Loop-heavy acidic and greasy epitope on a nucleotidyltransferase domain: which antibody side chains suit it?

The difficulty with this site is that it asks for two chemistries at once. The target is a polymerase beta-type nucleotidyltransferase domain protein from Bacillota (the sequence may be one domain of it). Its exposed phenylalanine and other nonpolar residues want greasy partners, while nearby arginines and aspartates want charged or polar ones. Much of the surface is loop, so exposed backbone also matters. The binder is an antibody Fv, with chains VH and VL. The structures and the binding changes here are all computed, not measured at the bench, so whether any of these designs really binds is unknown.

Target: MNEAENIINEIKEKLIDTINPKAIILFGSTAKNDNDENSDIDLLIIWDGVEDLNNVQRRIKLREIIGFVNKPLDILTYTSDELKQVIKDDRSFTATIIKEGKIIYG

Starting design: VH: QVQLQQPGAELVKPGTSMKLSCKASGYTFTDYVMHWVKQRPGQGLEWIGMIFTYSGSAKYNENFKSKATLTVDKSSSTAYMQFSSLTSEDSAVYYCVREPEPGIYRHYPMGYWGQGTTLTVSS VL: DIVLTQSPASLAVSLGQRATISCRASESVTGRSNKYLHWYQQKPGQPPKLLIFRASNLQSGIPVRFSGSGSRTDFTLTINPVEADDVATYYCHQNFSYPWTFGSGTKLEIK

Structure prediction before any mutation:
């Protein structure tokens, strides 16, 4: 119904169709139901099987798959193995995303 | 020591096509998005578009879509903007601008500017 | 397109005094997480230089006499105290919505 939800659904479909990620997690203001039409979009994408790309290259690739959207968009991504390492600190930003984010796929 | 090297000036005749270069050094070229910005005297700054340097995929301001084509050469770490059919309205300073962070990890404004190329289109 | 209206177009300020530059957006450039309004300084013959990002964050290497504030559609750049090195044109910039746009600029002079 609102513009942010439509954009998130489009992004979800593109990612499923192209890379079929292990998970897509929405975080930040849109995950907390503070969403209005001016909300940022923040996504964490768990994407395995791409170890020949470094993390920066994976973010760039995801940005290219998603294309240009008319909302501010921040993308974080990890492989499952990278995720395990970064959440060892349960106070880390990523650990907070896992605890408080909304799983929209996977 | 990030550097974006642009030619200082170009003088061309109306109706020609040309390609402006932006040679990057001091960082991994394909890790960062490159932007192009036009500045005419007294007209302020206009965003032309951006290019993913890894893939060559570009997004344009609609006002420039028929005027400019953005490309990259990864082997020489060089971004290009090619003009179609120049007019006097294209006389301006053109900047290439790198995003300050690799990828889109954080949503920052354009951070590292080249020195600009002064393009003069004159009969 | 989001139009950024800067005021004043030019401003003359005595050394040591405060300069205040306004930027008003035609639509909100503020999300719930971030404010997508930025400030650049441009001196003659030089490219623009980033001063303030996300409304109020001071870029590394920029003196603390520069500050920014605002939200949604109304934003302010403050220079206090003004020094001779601050003679420049100042632009606001939004990257909330495509196409990304700039204000028309405010020229600061010492009177």
């Amino acid at each position: 119904m609102n513009e942010a939800e439509n954009i998130i659904n489009e992004i979800k479909e593109k990612l499923i169709d192209t890379i079929n990620p292990k998970a897509i997690i929405l975080f930040g203001s849109t995950a907390k139901n503070d969403n209005d039409e001016n909300s940022d979009i923040d996504l964490l994408i768990i994407w395995d099987g791409v170890e020949d790309l470094n993390n920066v290259q994976r973010r760039i690739k995801l940005r290219e798959i998603i294309g240009f959207v008319n909302k501010p968009l921040d993308i974080l991504t990890y492989t499952s193995d990278e995720l395990k390492q970064v959440i060892k600190d349960d106070r880390s930003f990523t650990a907070t995303i896992i605890k408080e984010g909304k799983i929209i796929y996977g | 020591q990030v550097q974006l090297q642009q030619p200082g000036a170009e003088l061309v005749k109306p109706g020609t096509s040309m390609k402006l270069s932006c040679k990057a050094s001091g960082y991994t070229f394909t890790d960062y998005v490159m932007h192009w910005v036009k500045q005419r005297p007294g007209q302020g700054l206009e965003w032309i578009g951006m290019i993913f340097t890894y893939s060559g995929s570009a997004k344009y301001n609609e006002n420039f879509k028929s005027k400019a084509t953005l490309t990259v050469d990864k082997s020489s770490s060089t971004a290009y903007m090619q003009f179609s059919s120049l007019t006097s309205e294209d006389s301006a300073v053109y900047y290439c601008v790198r995003e300050p962070e690799p990828g889109i990890y954080r949503h920052y404004p354009m951070g590292y500017w080249g020195q600009g190329t002064t393009l003069t289109v004159s009969s | 397109d989001i139009v950024l209206t800067q005021s004043p177009a030019s401003l003359a300020v005595s050394l040591g005094q405060r300069a205040t530059i306004s930027c008003r957006a035609s639509e909100s450039v503020t999300g719930r997480s971030n404010k997508y309004l930025h400030w650049y300084q441009q001196k003659p013959g030089q490219p623009p230089k980033l001063l303030i990002f996300r409304a109020s964050n001071l870029q590394s290497g920029i003196p603390v006499r520069f500050s920014g504030s605002g939200s949604r559609t109304d934003f302010t750049l403050t220079i206090n105290p003004v020094e001779a090195d601050d003679v420049a044109t100042y632009y606001c910039h939004q990257n909330f919505s495509y196409p990304w746009t700039f204000g028309s600029g405010t020229k600061l002079e010492i009177k």

Numbering runs sequentially along each chain. In the starting model, VH M50, F52 and K59 pack on target F68, VH E99 forms a salt bridge with target R63, and VH P102 packs on target V56. On the other side, VL R32 pairs with target D34, VL Y36 and F96 reach target P72, and VL Y98 packs on target V69. This is the first reference. Each round is compared with the reference of the moment, which changes only when a round comes out ahead.

1. The swaps are M50F and S55K, both in CDR-H2 of VH. Predicted binding is strongly reduced, and the reference stays. M50 packs on target F68, and S55 only grazes target E64. With the swaps in place, the model can't position either new side chain with confidence. A lysine near a glutamate looks sensible on charge alone, so the contacts don't explain the drop, and nothing here separates the two swaps.

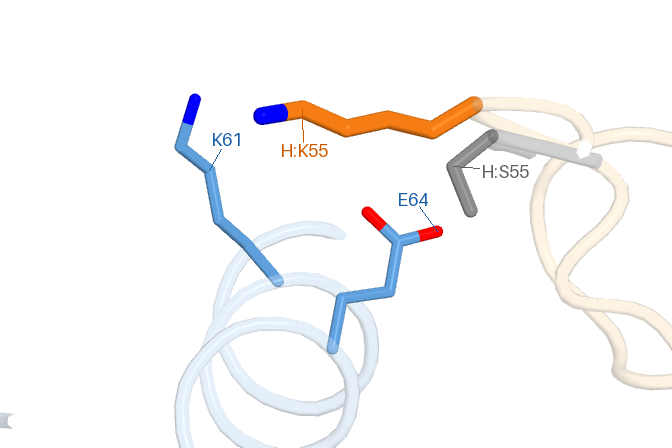
VH S55K, with the old side chain in gray, the new one in orange and target residues K61 and E64 in blue. Dashes in these pictures mark polar contacts in a single prediction; the text counts only contacts that most of the models share.

2. This round pairs VH I104D, in CDR-H3, with VL Y98F, in CDR-L3. Predicted binding is essentially unchanged, so the reference stays. I104 packs on target R63, whereas D104 makes only light contact with it. F98 keeps the backbone H-bond to target N70 and packs on F68 and N70 as well as V69. A small loss and a small gain may be cancelling out, but the pair can't show that.

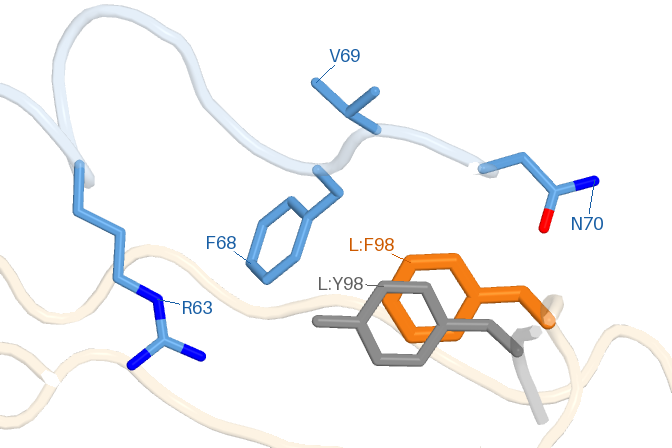
VL Y98F beside target residues R63, F68, V69 and N70.

3. Two neighbors in CDR-H1 of VH change together, D31E and Y32E. The pair comes out behind in the prediction, and the reference stays. D31 lightly touches target V56 and I60, while Y32 has no lasting contact. Neither glutamate gets a reliable placement. Extra negative charge beside those nonpolar residues may be unwelcome, though the contacts are too thin to settle it.

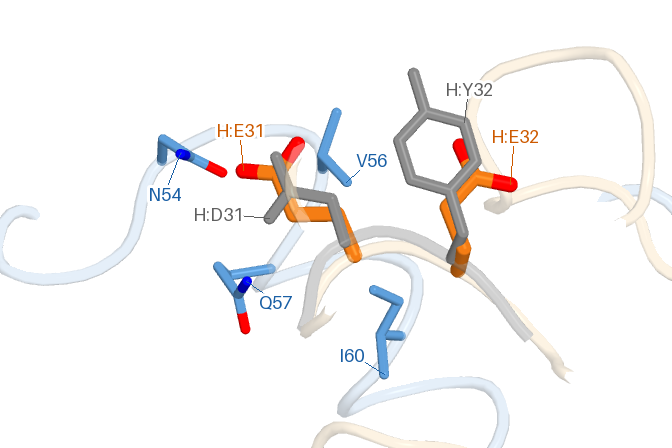
VH D31E and Y32E laid onto the earlier design's pose, with target residues N54, V56, Q57 and I60.

4. Next come T30E in CDR-H1 and R106K in CDR-H3, both in VH. No real change in affinity is expected, and the reference stays. Residue 30 grazes target I60 before and after. R106 has a slight contact with target D74, and K106 packs on it more firmly. Both side chains at 106 are positive, which probably explains why so little changes there.

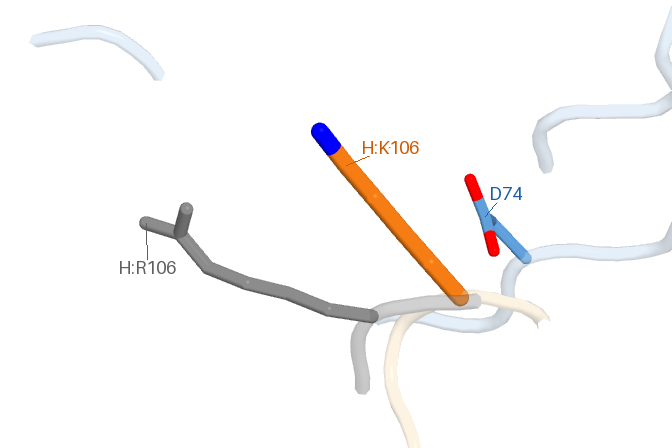
VH R106K next to target residue D74.

5. VH takes K59R in CDR-H2 and G103L in CDR-H3. The prediction puts this version behind, so the reference stays. K59 packs on target F68, and G103 lies lightly against target I60 and R63. Neither replacement is placed with confidence. Leucine is much bulkier than glycine and may crowd a close approach, but the arginine could equally be to blame.

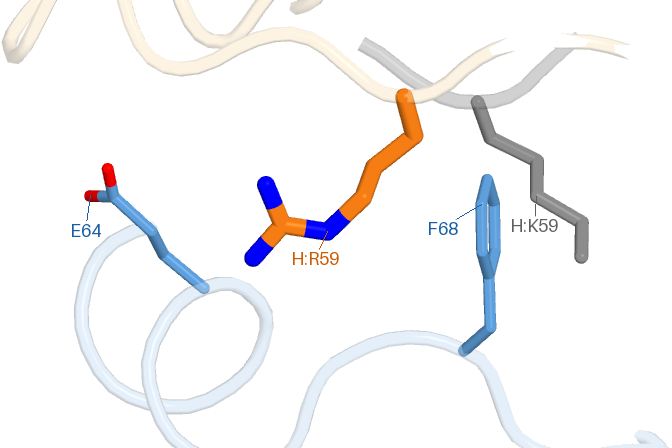
VH K59R with target residues E64 and F68.

6. Three swaps arrive together: Y105S and R106I in CDR-H3 of VH, and S33R in CDR-L1 of VL. Predicted binding is plainly improved, and this design becomes the reference. Y105 packs on target R59. S105 instead makes a backbone H-bond to target R63, and its side chain H-bonds to D74 and to the backbone of L73. I106 packs on R63, where R106 had only a light touch on D74. VL S33 merely grazes target D40 and D42, while R33 forms a salt bridge with D42 and packs on F93. Placing positive charge against an acidic patch is a likely contributor, but the gain belongs to the trio.

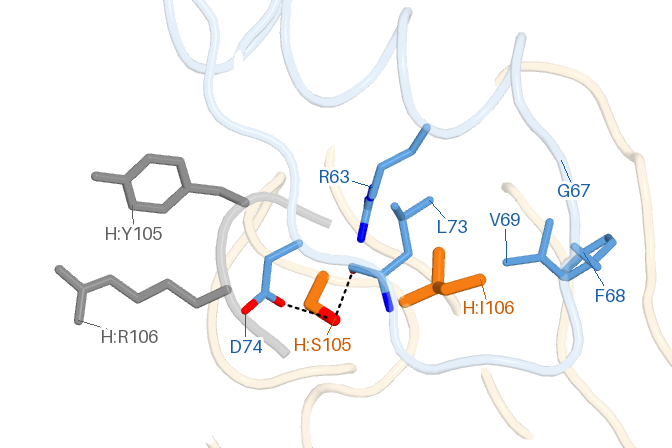
VH Y105S and R106I, with the old binder laid onto the new pose, near target residues R63, G67, F68, V69, L73 and D74.

7. All three swaps are in VH: S57K in CDR-H2, then I106Y and H107G in CDR-H3. Affinity is expected to fall, and the reference stays. K57 grazes target F68 just as S57 does. Y106 packs on target L73 instead of R63. H107 packs on target K71 and P72, and G107 leaves that spot empty. A backbone H-bond from VH S55 to target E64 also goes. Glycine has no side chain to offer, which may account for part of the loss.

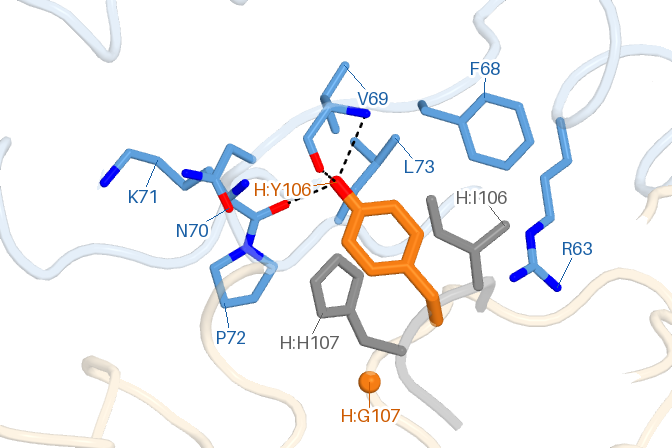
VH I106Y and H107G around target residues R63, F68, V69, N70, K71, P72 and L73.

8. Here VH Y54L, in CDR-H2, is combined with VL Y98F, in CDR-L3. The design comes out ahead in the prediction and becomes the reference. Y54 H-bonds to target K61 and packs on E64, and L54 keeps only the packing. F98 holds the backbone H-bond to target N70 and adds F68 to its packing on V69 and N70. Losing a hydroxyl may suit this greasy stretch, though the earlier round with Y98F showed no gain, so the credit stays shared.

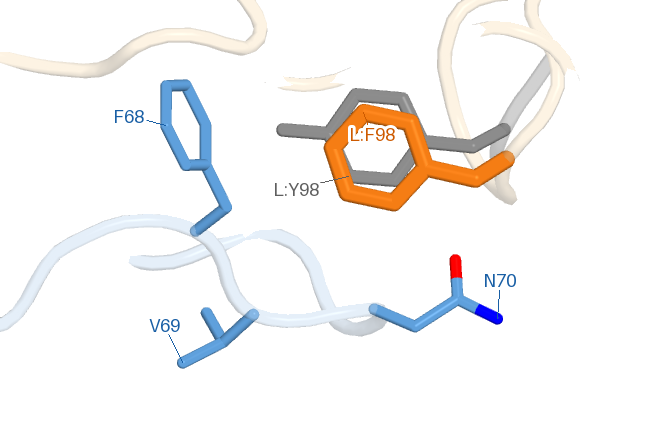
VL Y98F against target residues F68, V69 and N70.

9. VH changes at two loops, F52L in CDR-H2 and H107R in CDR-H3. Predicted binding improves again, and this pair is carried forward as the reference. L52 packs on target E64 and F68 but gives up F52's contacts with R63 and G67. R107 still packs on K71 and P72, and its side chain now H-bonds to the backbone of both V69 and K71, where H107 reached only K71. VH D31 also gains a backbone H-bond to R63, while VL Y36 loses its contacts with D40. The longer, H-bond-rich arginine probably helps on this exposed loop, but L52 was never tested alone.

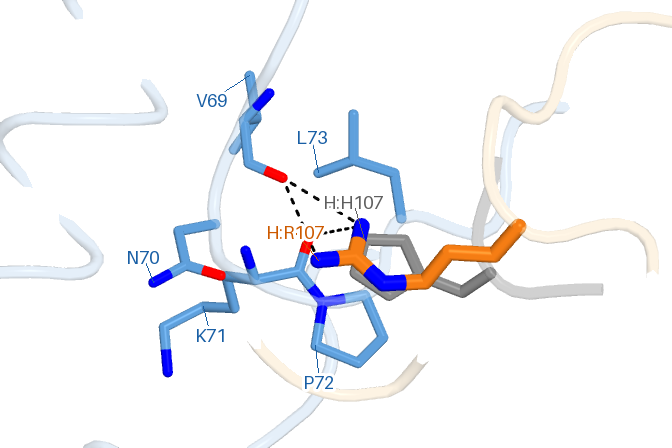
VH H107R with target residues V69, N70, K71, P72 and L73.

10. Three VL swaps are made, G31Y and Y36L in CDR-L1 and F98Y in CDR-L3. Predicted binding drops sharply, so the reference stays. Locally, little looks wrong. Y31 packs on target S39, D40 and P72 and H-bonds to the backbone of S39, L36 still packs on P72, and Y98 keeps F98's contacts. The visible losses are in VH, including the D31 backbone H-bond to target R63. The contacts don't identify a culprit.

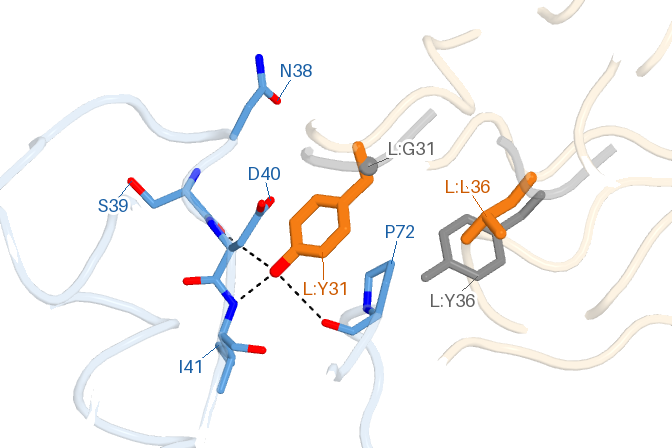
VL G31Y and Y36L near target residues N38, S39, D40, I41 and P72.

11. This round joins VH I104P, in CDR-H3, with VL F96M, in CDR-L3. The prediction sees no meaningful difference, and the reference stays. P104 keeps its packing on target R59 and I75 but loses L62. M96 packs on P72 as F96 does. The salt bridge from VH E99 to target R63 disappears, yet the outcome barely moves. Both new side chains are nonpolar, like those they replace, which may be why they are tolerated.

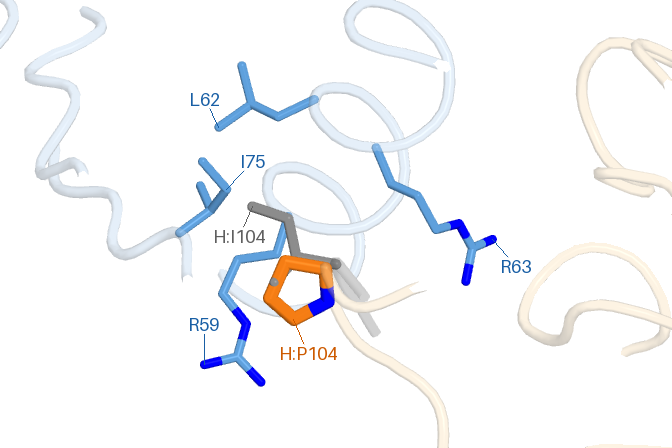
VH I104P beside target residues R59, L62, R63 and I75.

12. VH I104W, in CDR-H3, comes with VL G31S, in CDR-L1, and VL F98M, in CDR-L3. This version is expected to bind far more weakly, and the reference stays. W104 packs on target R63, L73 and I75, giving up R59 and L62. S31 gains an H-bond to target D40. M98 keeps the backbone H-bond to N70 but no longer packs on F68 and N70. VH I106 also loses its packing on R63 and F68. The large tryptophan may be displacing its neighbors, although the three swaps can't be separated.

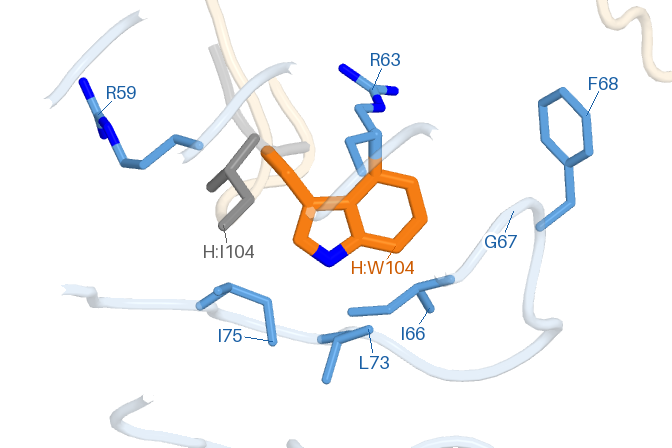
VH I104W among target residues R59, R63, I66, G67, F68, L73 and I75.

13. The swaps are VH I106V, in CDR-H3, and VL F98H, in CDR-L3. Predicted affinity falls by a large margin, and the reference stays. I106 packs on target R63 and F68, while V106 has only a backbone H-bond to L73. H98 keeps the backbone H-bond to N70 but loses the packing on F68 and N70. Shorter and more polar side chains probably cover F68 less well.

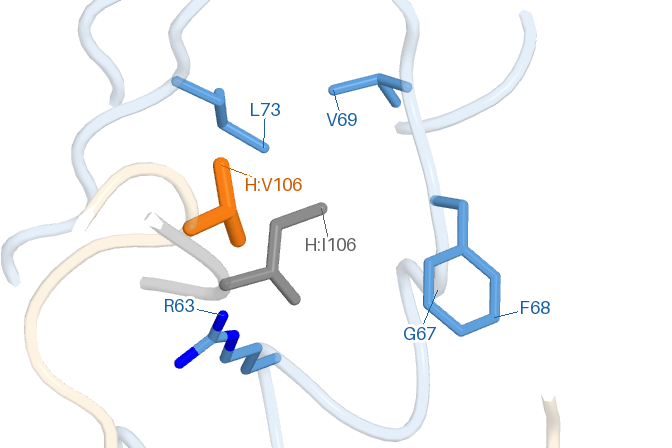
VH I106V with target residues R63, G67, F68, V69 and L73.

14. VH R107Q, in CDR-H3, is paired with VL R33S, in CDR-L1. The result is far behind in the prediction, so the reference stays. R107 H-bonds to the backbone of target V69 and K71, and Q107 only brushes that loop. R33 forms salt bridges with target D42 and D74. S33 loses both, although it H-bonds to D40. Two positive charges leave at once, and the loss of charge pairing is a plausible reason.

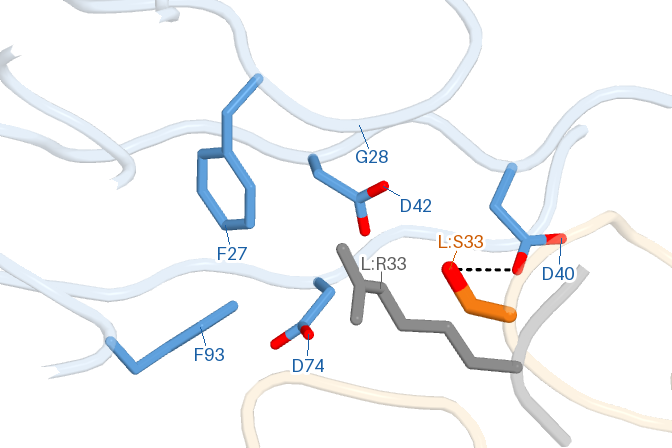
VL R33S near target residues F27, G28, D40, D42, D74 and F93.

15. VH L52K, in CDR-H2, accompanies VL R32Q, in CDR-L1. A large loss of affinity is expected, and the reference stays. L52 packs on target E64 and F68. R32 H-bonds to target S29, packs on S29, S39 and D40, and makes a backbone H-bond to D40. Neither new side chain is confidently placed. Glutamine lacks arginine's charge in this acidic area, which may matter, but the lysine is just as suspect.

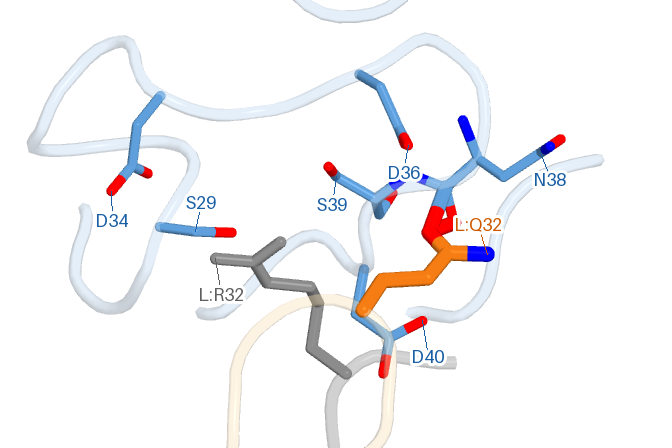
VL R32Q with target residues S29, D34, D36, N38, S39 and D40.

16. VH L52F, in CDR-H2, is tried with VL R33S, in CDR-L1. Predicted binding is again much reduced, and the reference stays. F52 packs on target R63 as well as E64 and F68, so it gains local contact. S33 keeps its backbone H-bond to D40 and packs there, but the salt bridges to D42 and D74 are gone. So are the VH backbone H-bonds from D31 to R63 and from S55 to E64. The lost charge pairs are the likelier cause, though not a proven one.

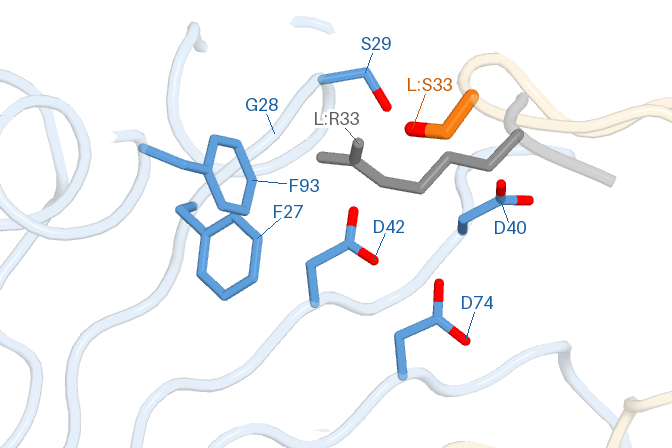
VL R33S around target residues F27, G28, S29, D40, D42, D74 and F93.

The best design overall is therefore the one from round 9, which is predicted to bind far better than the start. It carries F52L, Y54L, Y105S, R106I and H107R in VH, and S33R and Y98F in VL.

Final design: VH: QVQLQQPGAELVKPGTSMKLSCKASGYTFTDYVMHWVKQRPGQGLEWIGMILTLSGSAKYNENFKSKATLTVDKSSSTAYMQFSSLTSEDSAVYYCVREPEPGISIRYPMGYWGQGTTLTVSS VL: DIVLTQSPASLAVSLGQRATISCRASESVTGRRNKYLHWYQQKPGQPPKLLIFRASNLQSGIPVRFSGSGSRTDFTLTINPVEADDVATYYCHQNFSFPWTFGSGTKLEIK

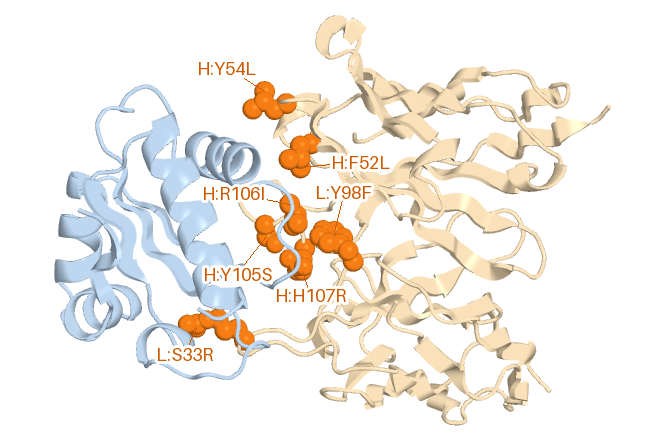
The whole final complex, with the target in pale blue, the binder in pale orange and the side chains that differ from the start as orange spheres.

So what does this target want from a binder? The predictions favor a greasy cluster around target F68, built from VH M50, L52, I106 and the ring of VL F98. At VH 106, isoleucine did best, and the rounds with tyrosine or valine fell behind. At VL 98, phenylalanine is the safest choice, since the rounds with tyrosine, methionine or histidine in its place all lost badly, always alongside other swaps. VH 104 accepts small changes but may not accept tryptophan.

They also favor positive charge in two places. VL R33 faces target D42 and D74, and both rounds that removed it fared much worse. VH R107 holds the backbone of the V69 to K71 loop, where glycine and glutamine came with losses. VL R32 looks worth keeping too, on the evidence of a single paired swap. VH E99 pairs with target R63, but one round lost that contact without a clear penalty.

The things to avoid are lysine at VH 52 or 55, added bulk at VH G103, and casual changes at VL G31 or Y36. Each of these was tested only in company, so they are cautions, and single swaps would be the way to firm them up.